User: What surface does this minibinder cover on the cobalamin biosynthesis protein CbiX from Myxococcales?

Target: MADRCPNTSGMDRAVLLVGHGGVPKDLPKSWLSELRRLESERRARGSSEAGTRELELDRKIRNFPRTDATDPYRAGILAIAQKLEPLLNGRRLAIAYNEFCSPSIHDAVRALVSEGVRHVTVVPTMITPGGSHSEIEIPEALAELREELSVELRYAWPFDVAAVAGFLAAHVSERSRTTP

Starting binder: GEYIEDGYKLLYTPIGFGWAQLAVYNPDEEYIVSNDFPEGDVAKVKDFLNELINNRDNVLLDDVSDDEYEDLKDFLKDFYEEYLKQDDLDFRRR

Predicted starting complex, target first:
Amino acid sequence: MADRCPNTSGMDRAVLLVGHGGVPKDLPKSWLSELRRLESERRARGSSEAGTRELELDRKIRNFPRTDATDPYRAGILAIAQKLEPLLNGRRLAIAYNEFCSPSIHDAVRALVSEGVRHVTVVPTMITPGGSHSEIEIPEALAELREELSVELRYAWPFDVAAVAGFLAAHVSERSRTTP
Amino acid sequence: GEYIEDGYKLLYTPIGFGWAQLAVYNPDEEYIVSNDFPEGDVAKVKDFLNELINNRDNVLLDDVSDDEYEDLKDFLKDFYEEYLKQDDLDFRRR
Repeated sequence: MADRCPNTSGMDRAVLLVGHGGVPKDLPKSWLSELRRLESERRARGSSEAGTRELELDRKIRNFPRTDATDPYRAGILAIAQKLEPLLNGRRLAIAYNEFCSPSIHDAVRALVSEGVRHVTVVPTMITPGGSHSEIEIPEALAELREELSVELRYAWPFDVAAVAGFLAAHVSERSRTTP
Repeated sequence: GEYIEDGYKLLYTPIGFGWAQLAVYNPDEEYIVSNDFPEGDVAKVKDFLNELINNRDNVLLDDVSDDEYEDLKDFLKDFYEEYLKQDDLDFRRR
């Protein structure tokens, strides 16, 4: 492009906040048990490709109706997102979940791209280094999406450990006060 | 929006940050099926309902008998004809 982008600040830019995902309290237990069994069987045969029943069951669980009472994890992520959104300088904020909850990372990014987003910064809520979601599953999903879509996907990982420690220390001090 | 006919209920509800949920319940208020969609994406809602109506085996309706499926199908067709053919996701209770 010969010229600099117009100063339209963030219309084609988004942040994707990625949570772990929670199972709602009223989910039929047989659904989760069956999904776990199918996953275990797939891993035992060494396949990376899930069968139709596993995919449909994963979709069914992710799309199960939830309230703040039945899925307090989703309620917590939404509360964080509400406070984060005004801090993003006009960029869109979207949410995705690694497991159990809708939307998946793939579905969320596809939706953003279909609405004209071309630059996504992905940030997980799991701040501890070394976890499989942050180190393996999110990067793998982003690699697949880069091959599928014309979109720039930046992974804002890892967190600065010193900054995380500072936040935690400040929080501990605030909660430990026997204040007026 | 809420759509009720013959005791069946369809809810279409925003769930935040660009997404909405469609959920269907039977006359005993028991869950039948649901799906989340990008908010306002009528085409995806149409595709989902068409799949339920025309292709039972591709959707996990494991606990729905043949008679219950016929009633569900009639309910979904009525909702589709009344609202979705006109691209209407702002429907009101009848």

Advisor: It covers a largely hydrophobic patch around target L78 and I95, a stretch around N63 and P65, and a charged helix bearing E56, R59 and K60. All structures and binding effects here are computed, with no experimental test.

User: Binder Q21 rests against target P65. Is the Q21→N variant predicted to bind more strongly?

Advisor: Yes, it appears to, and it becomes the baseline. N21 keeps that contact and hydrogen-bonds to the target's N63 backbone, while binder A23 also meets P65. The shorter amide probably fits this spacing better.

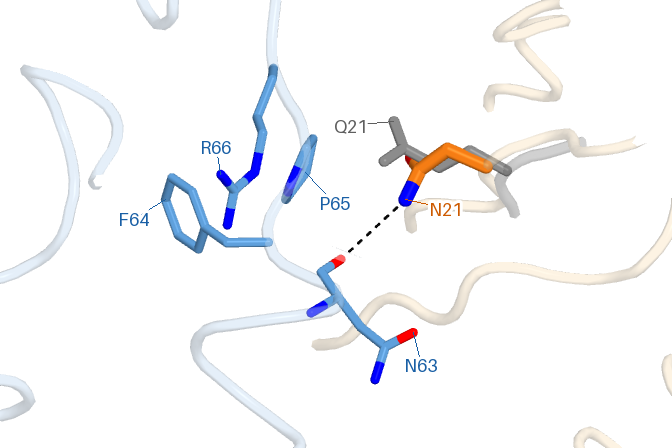
Q21→N near target N63 and P65, with the old side chain gray, the new orange and target residues blue. Only one of the repeated predictions is pictured each time, with dashes for its possible hydrogen bonds; the text goes by what most predictions agree on, which may be fewer bonds.

User: Binder N35 now hydrogen-bonds to target R59, while V64 has no lasting contact. Do N35→D and V64→I hurt or help?

Advisor: They hurt predicted binding. D35 forms a salt bridge with target R59 and bonds to N63, but binder D36 loses its backbone bond there. Adjacent aspartates may be unfavorable, though V64→I could also contribute.

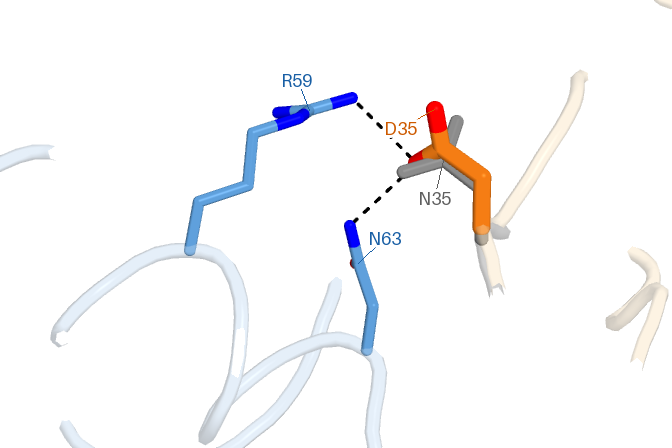
N35→D beside target R59 and N63.

User: Binder Y31 touches target W31, F64 and P65; S34 touches P65 and bonds to the N63 backbone. Would Y31→F with S34→R tighten or loosen the grip?

Advisor: Loosen it greatly, by prediction. The binder has no reliable placement, perhaps because arginine crowds the serine's site.

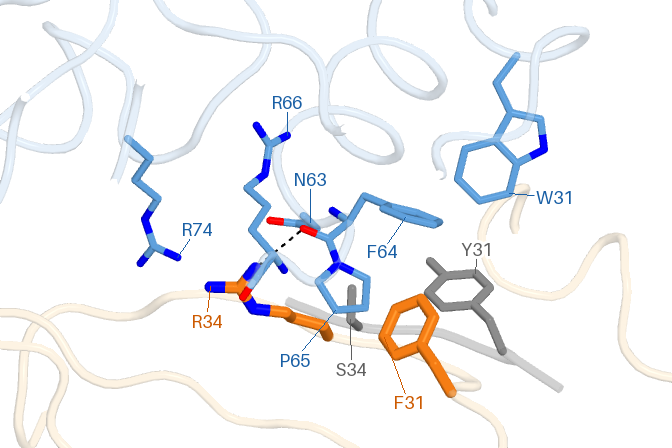
Y31→F and S34→R near target W31, N63 and P65.

User: Binder F17 lies against target L78, A81, Q82, E85, L93 and I95, and W19 against P103 and D107. Is F17→L with W19→F an affinity gain?

Advisor: No, predicted affinity falls sharply, and the bound arrangement is uncertain. Smaller side chains may cover these surfaces poorly.

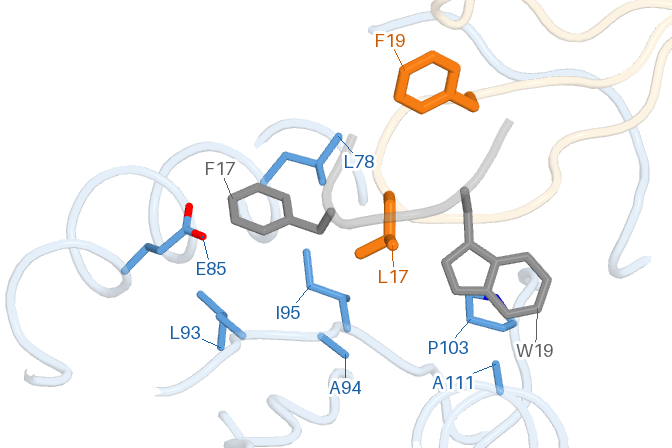
F17→L and W19→F near target L78, I95 and P103.

User: Binder S34 bonds to target N63, and N35 to R59. Is S34→T with N35→D predicted to bind more strongly?

Advisor: No, it appears far weaker, with no dependable docking. Threonine's extra methyl may crowd the target backbone, but this step does not isolate it.

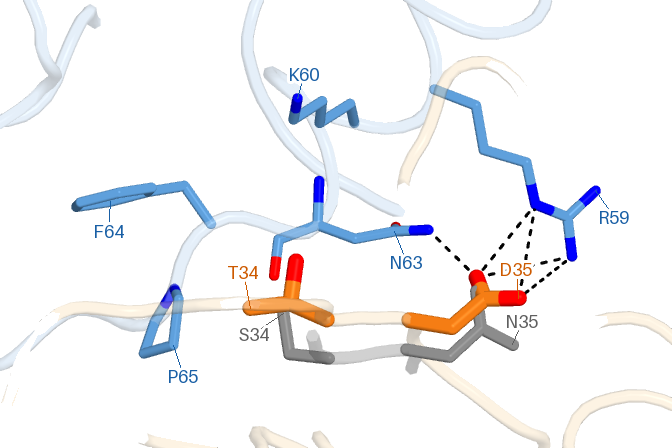
S34→T and N35→D near target R59, N63 and P65.

User: Binder V59 makes no consistent contact. Does V59→Y hurt or help?

Advisor: Neither, in the model, so the baseline stays. Y59 reaches target R59, and binder L60 adds contacts with target L57 and K60, without evident benefit.

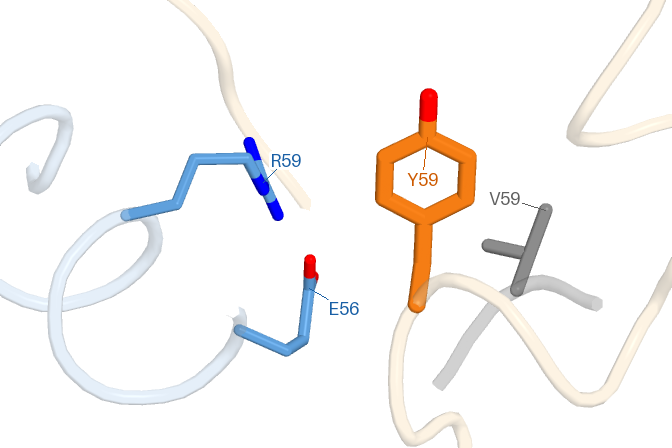
V59→Y beside target E56 and R59.

User: Binder F17 covers the target's L78 patch, and Y31 its P65 region. Would F17→V with Y31→V tighten or loosen the grip?

Advisor: The expected grip is much looser, and no clear binding position emerges. Valines probably cannot fill the space of the rings.

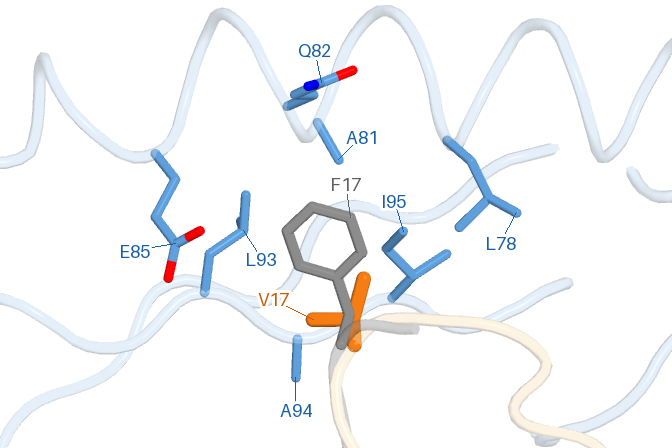
F17→V near target L78, A81 and I95.

User: Binder P38 grazes target A111, and L60 leans on target E56 and K60. Does P38→S with L60→A gain affinity?

Advisor: No, predicted affinity is about unchanged. S38 bonds to target E115, but A60 keeps only E56, and binder N35 releases target R59. The gains and losses may cancel.

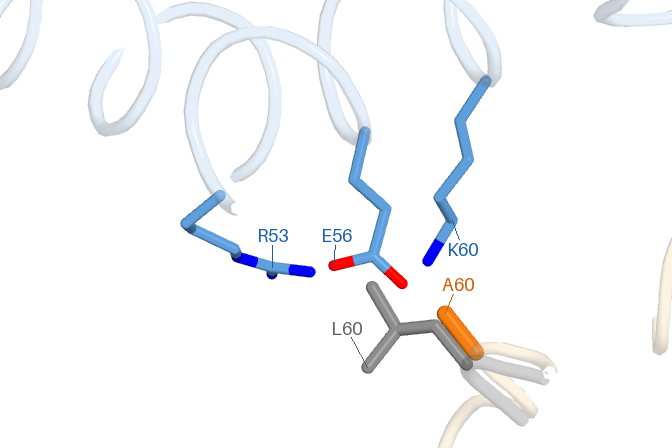
L60→A near target E56 and K60.

User: Binder D36 bonds to target N63 and S102, and D62 pairs with K60. Is D36→H with D62→E predicted to bind more strongly?

Advisor: No, it appears comparable. H36 bonds to target N63, S102 and D107, and E62 pairs with R53 and K60. The added contacts do not explain the flat result.

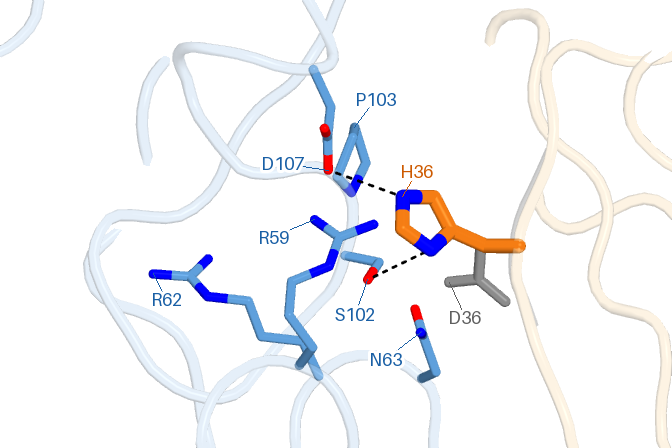
D36→H near target N63, S102 and D107.

User: Binder S34 sits by target N63 and P65, and L60 by E56 and K60. Do S34→R and L60→R hurt or help?

Advisor: They hurt modelled binding badly, leaving the placement unresolved. Crowding at binder position 34 is again plausible, as is repulsion between the new R60 and target K60.

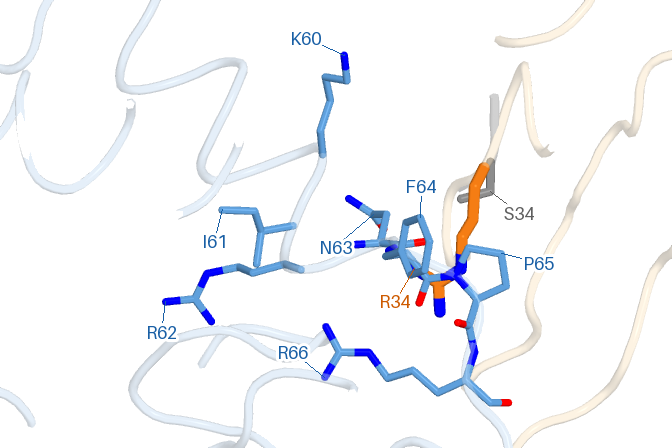
S34→R, overlaid on the earlier design's pose, near target N63 and P65.

User: Binder I15 touches target R74, and D36 bonds to N63 and S102. Would I15→L with D36→S tighten or loosen the grip?

Advisor: Neither, the prediction suggests. L15 makes a backbone hydrogen bond with target R74, and S36 bonds to N63 but not S102. The aspartate seems dispensable.

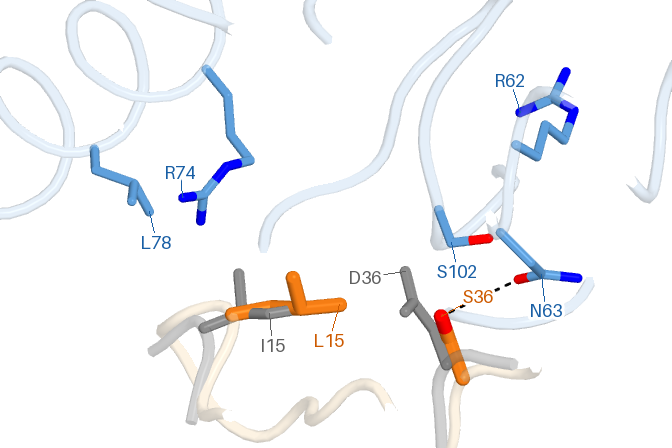
I15→L and D36→S near target R74, N63 and S102.

User: The binder's F17 and Y31 rings meet target L78 and P65, respectively. Is F17→I with Y31→M an affinity gain?

Advisor: No, computed affinity drops steeply, with no trustworthy arrangement. Hydrophobicity alone seems insufficient at one or both positions.

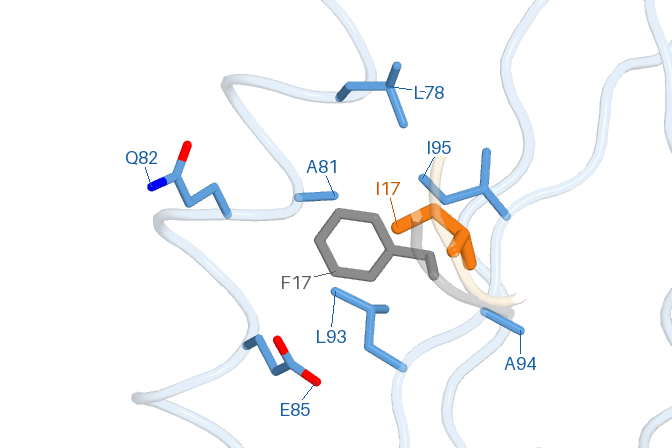
F17→I, overlaid on the earlier design's pose, near target L78 and I95.

User: On that same target L78 patch, is F17→Y alone predicted to bind more strongly?

Advisor: No, it appears comparable, so F17 stays. Tyrosine keeps the hydrophobic contacts and bonds to the target's Q82 backbone, suggesting that the ring is what matters.

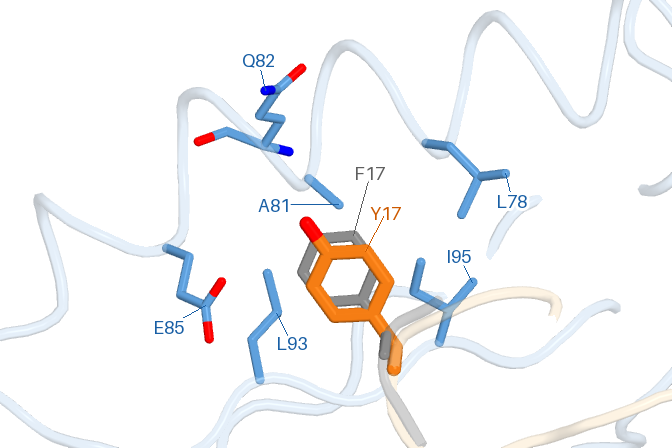
F17→Y near target L78, Q82 and I95.

User: Binder I15 touches target R74, and W19 touches P103 and D107. Do I15→W and W19→R hurt or help?

Advisor: They hurt predicted binding severely. W15 reaches target R74 and S102, but R19 keeps only P103, and binder D62 sits near like-charged target E56. Losing the broad W19 ring may be costly.

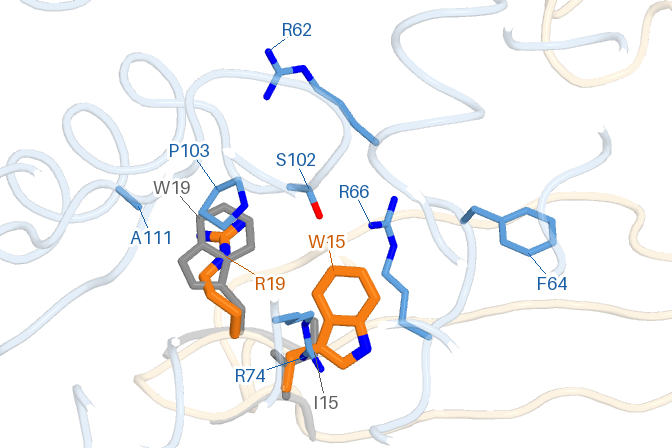
I15→W and W19→R near target R74, S102 and P103.

User: Binder N35 bonds to target R59, and D36 to N63 and S102. Would N35→D with D36→S tighten or loosen the grip?

Advisor: Tighten it, by prediction, and both edits join the baseline. D35 forms a salt bridge with target R59, and both new residues bond to N63. That bridge also formed in the weaker variant retaining D36, so it may pay off only without an acidic neighbor.

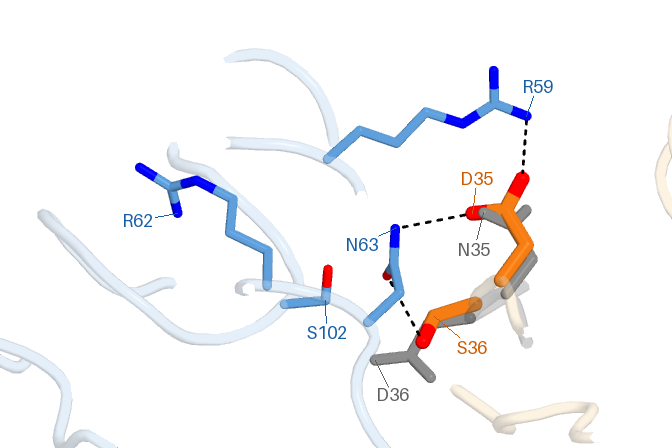
N35→D and D36→S near target R59, N63 and S102.

User: Binder I15 touches target R74, and V59 now touches E56. Does I15→D with V59→Y gain affinity?

Advisor: Yes, predicted affinity improves, making this the baseline. Y59 lies across target E56 and K60, while D15 only brushes R74 and L78. Tyrosine alone was neutral earlier, so the gain may reflect its changed surroundings or D15's attraction to target R74.

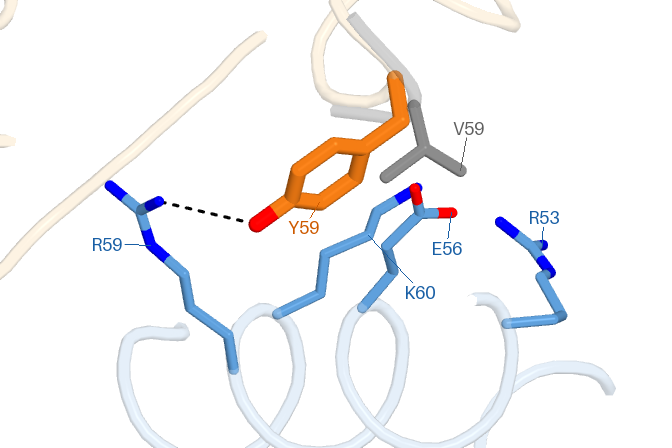
V59→Y near target E56 and K60.

User: Binder S36 bonds to target N63, and Y59 covers E56 and K60. Is S36→D with Y59→V predicted to bind more strongly?

Advisor: No, it appears far weaker. D36 touches target N63 and S102 without hydrogen bonding, V59 loses steady contact, and binder D62 loses its bridge to target R53. Restoring adjacent acids, removing the ring, or both could be responsible.

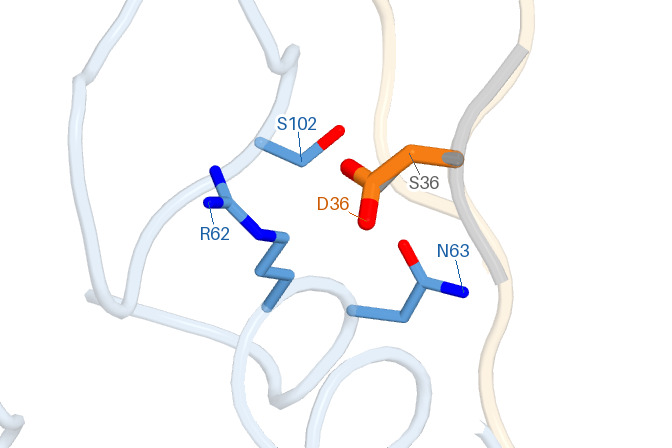
S36→D near target N63 and S102.

User: Which design comes out best, and what does this target want?

Advisor: The best carries I15→D, Q21→N, N35→D, D36→S and V59→Y, and is predicted to bind far better than the start.

Final binder: GEYIEDGYKLLYTPDGFGWANLAVYNPDEEYIVSDSFPEGDVAKVKDFLNELINNRDNYLLDDVSDDEYEDLKDFLKDFYEEYLKQDDLDFRRR

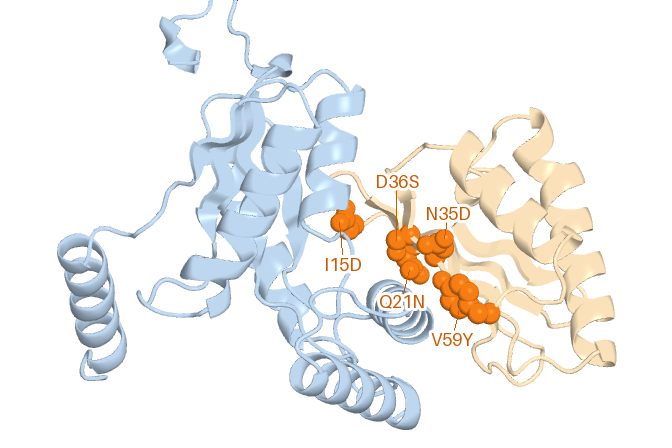
The final complex, with the target pale blue, the binder pale orange and changed side chains as orange spheres.

The predictions favor keeping the binder's aromatics: phenylalanine or tyrosine at 17 on the target's L78 patch, W19 against target P103, and Y31 against target W31, F64 and P65. Around target N63, they favor compact hydrogen-bonding residues, namely binder N21, S34 and S36, with D35 also pairing with target R59. Along the charged helix, binder Y59 and L60 provide surface contact and D62 a salt bridge.

They disfavor shrinking the aromatics, enlarging binder S34, and placing acids at both 35 and 36, although each warning rests on paired edits.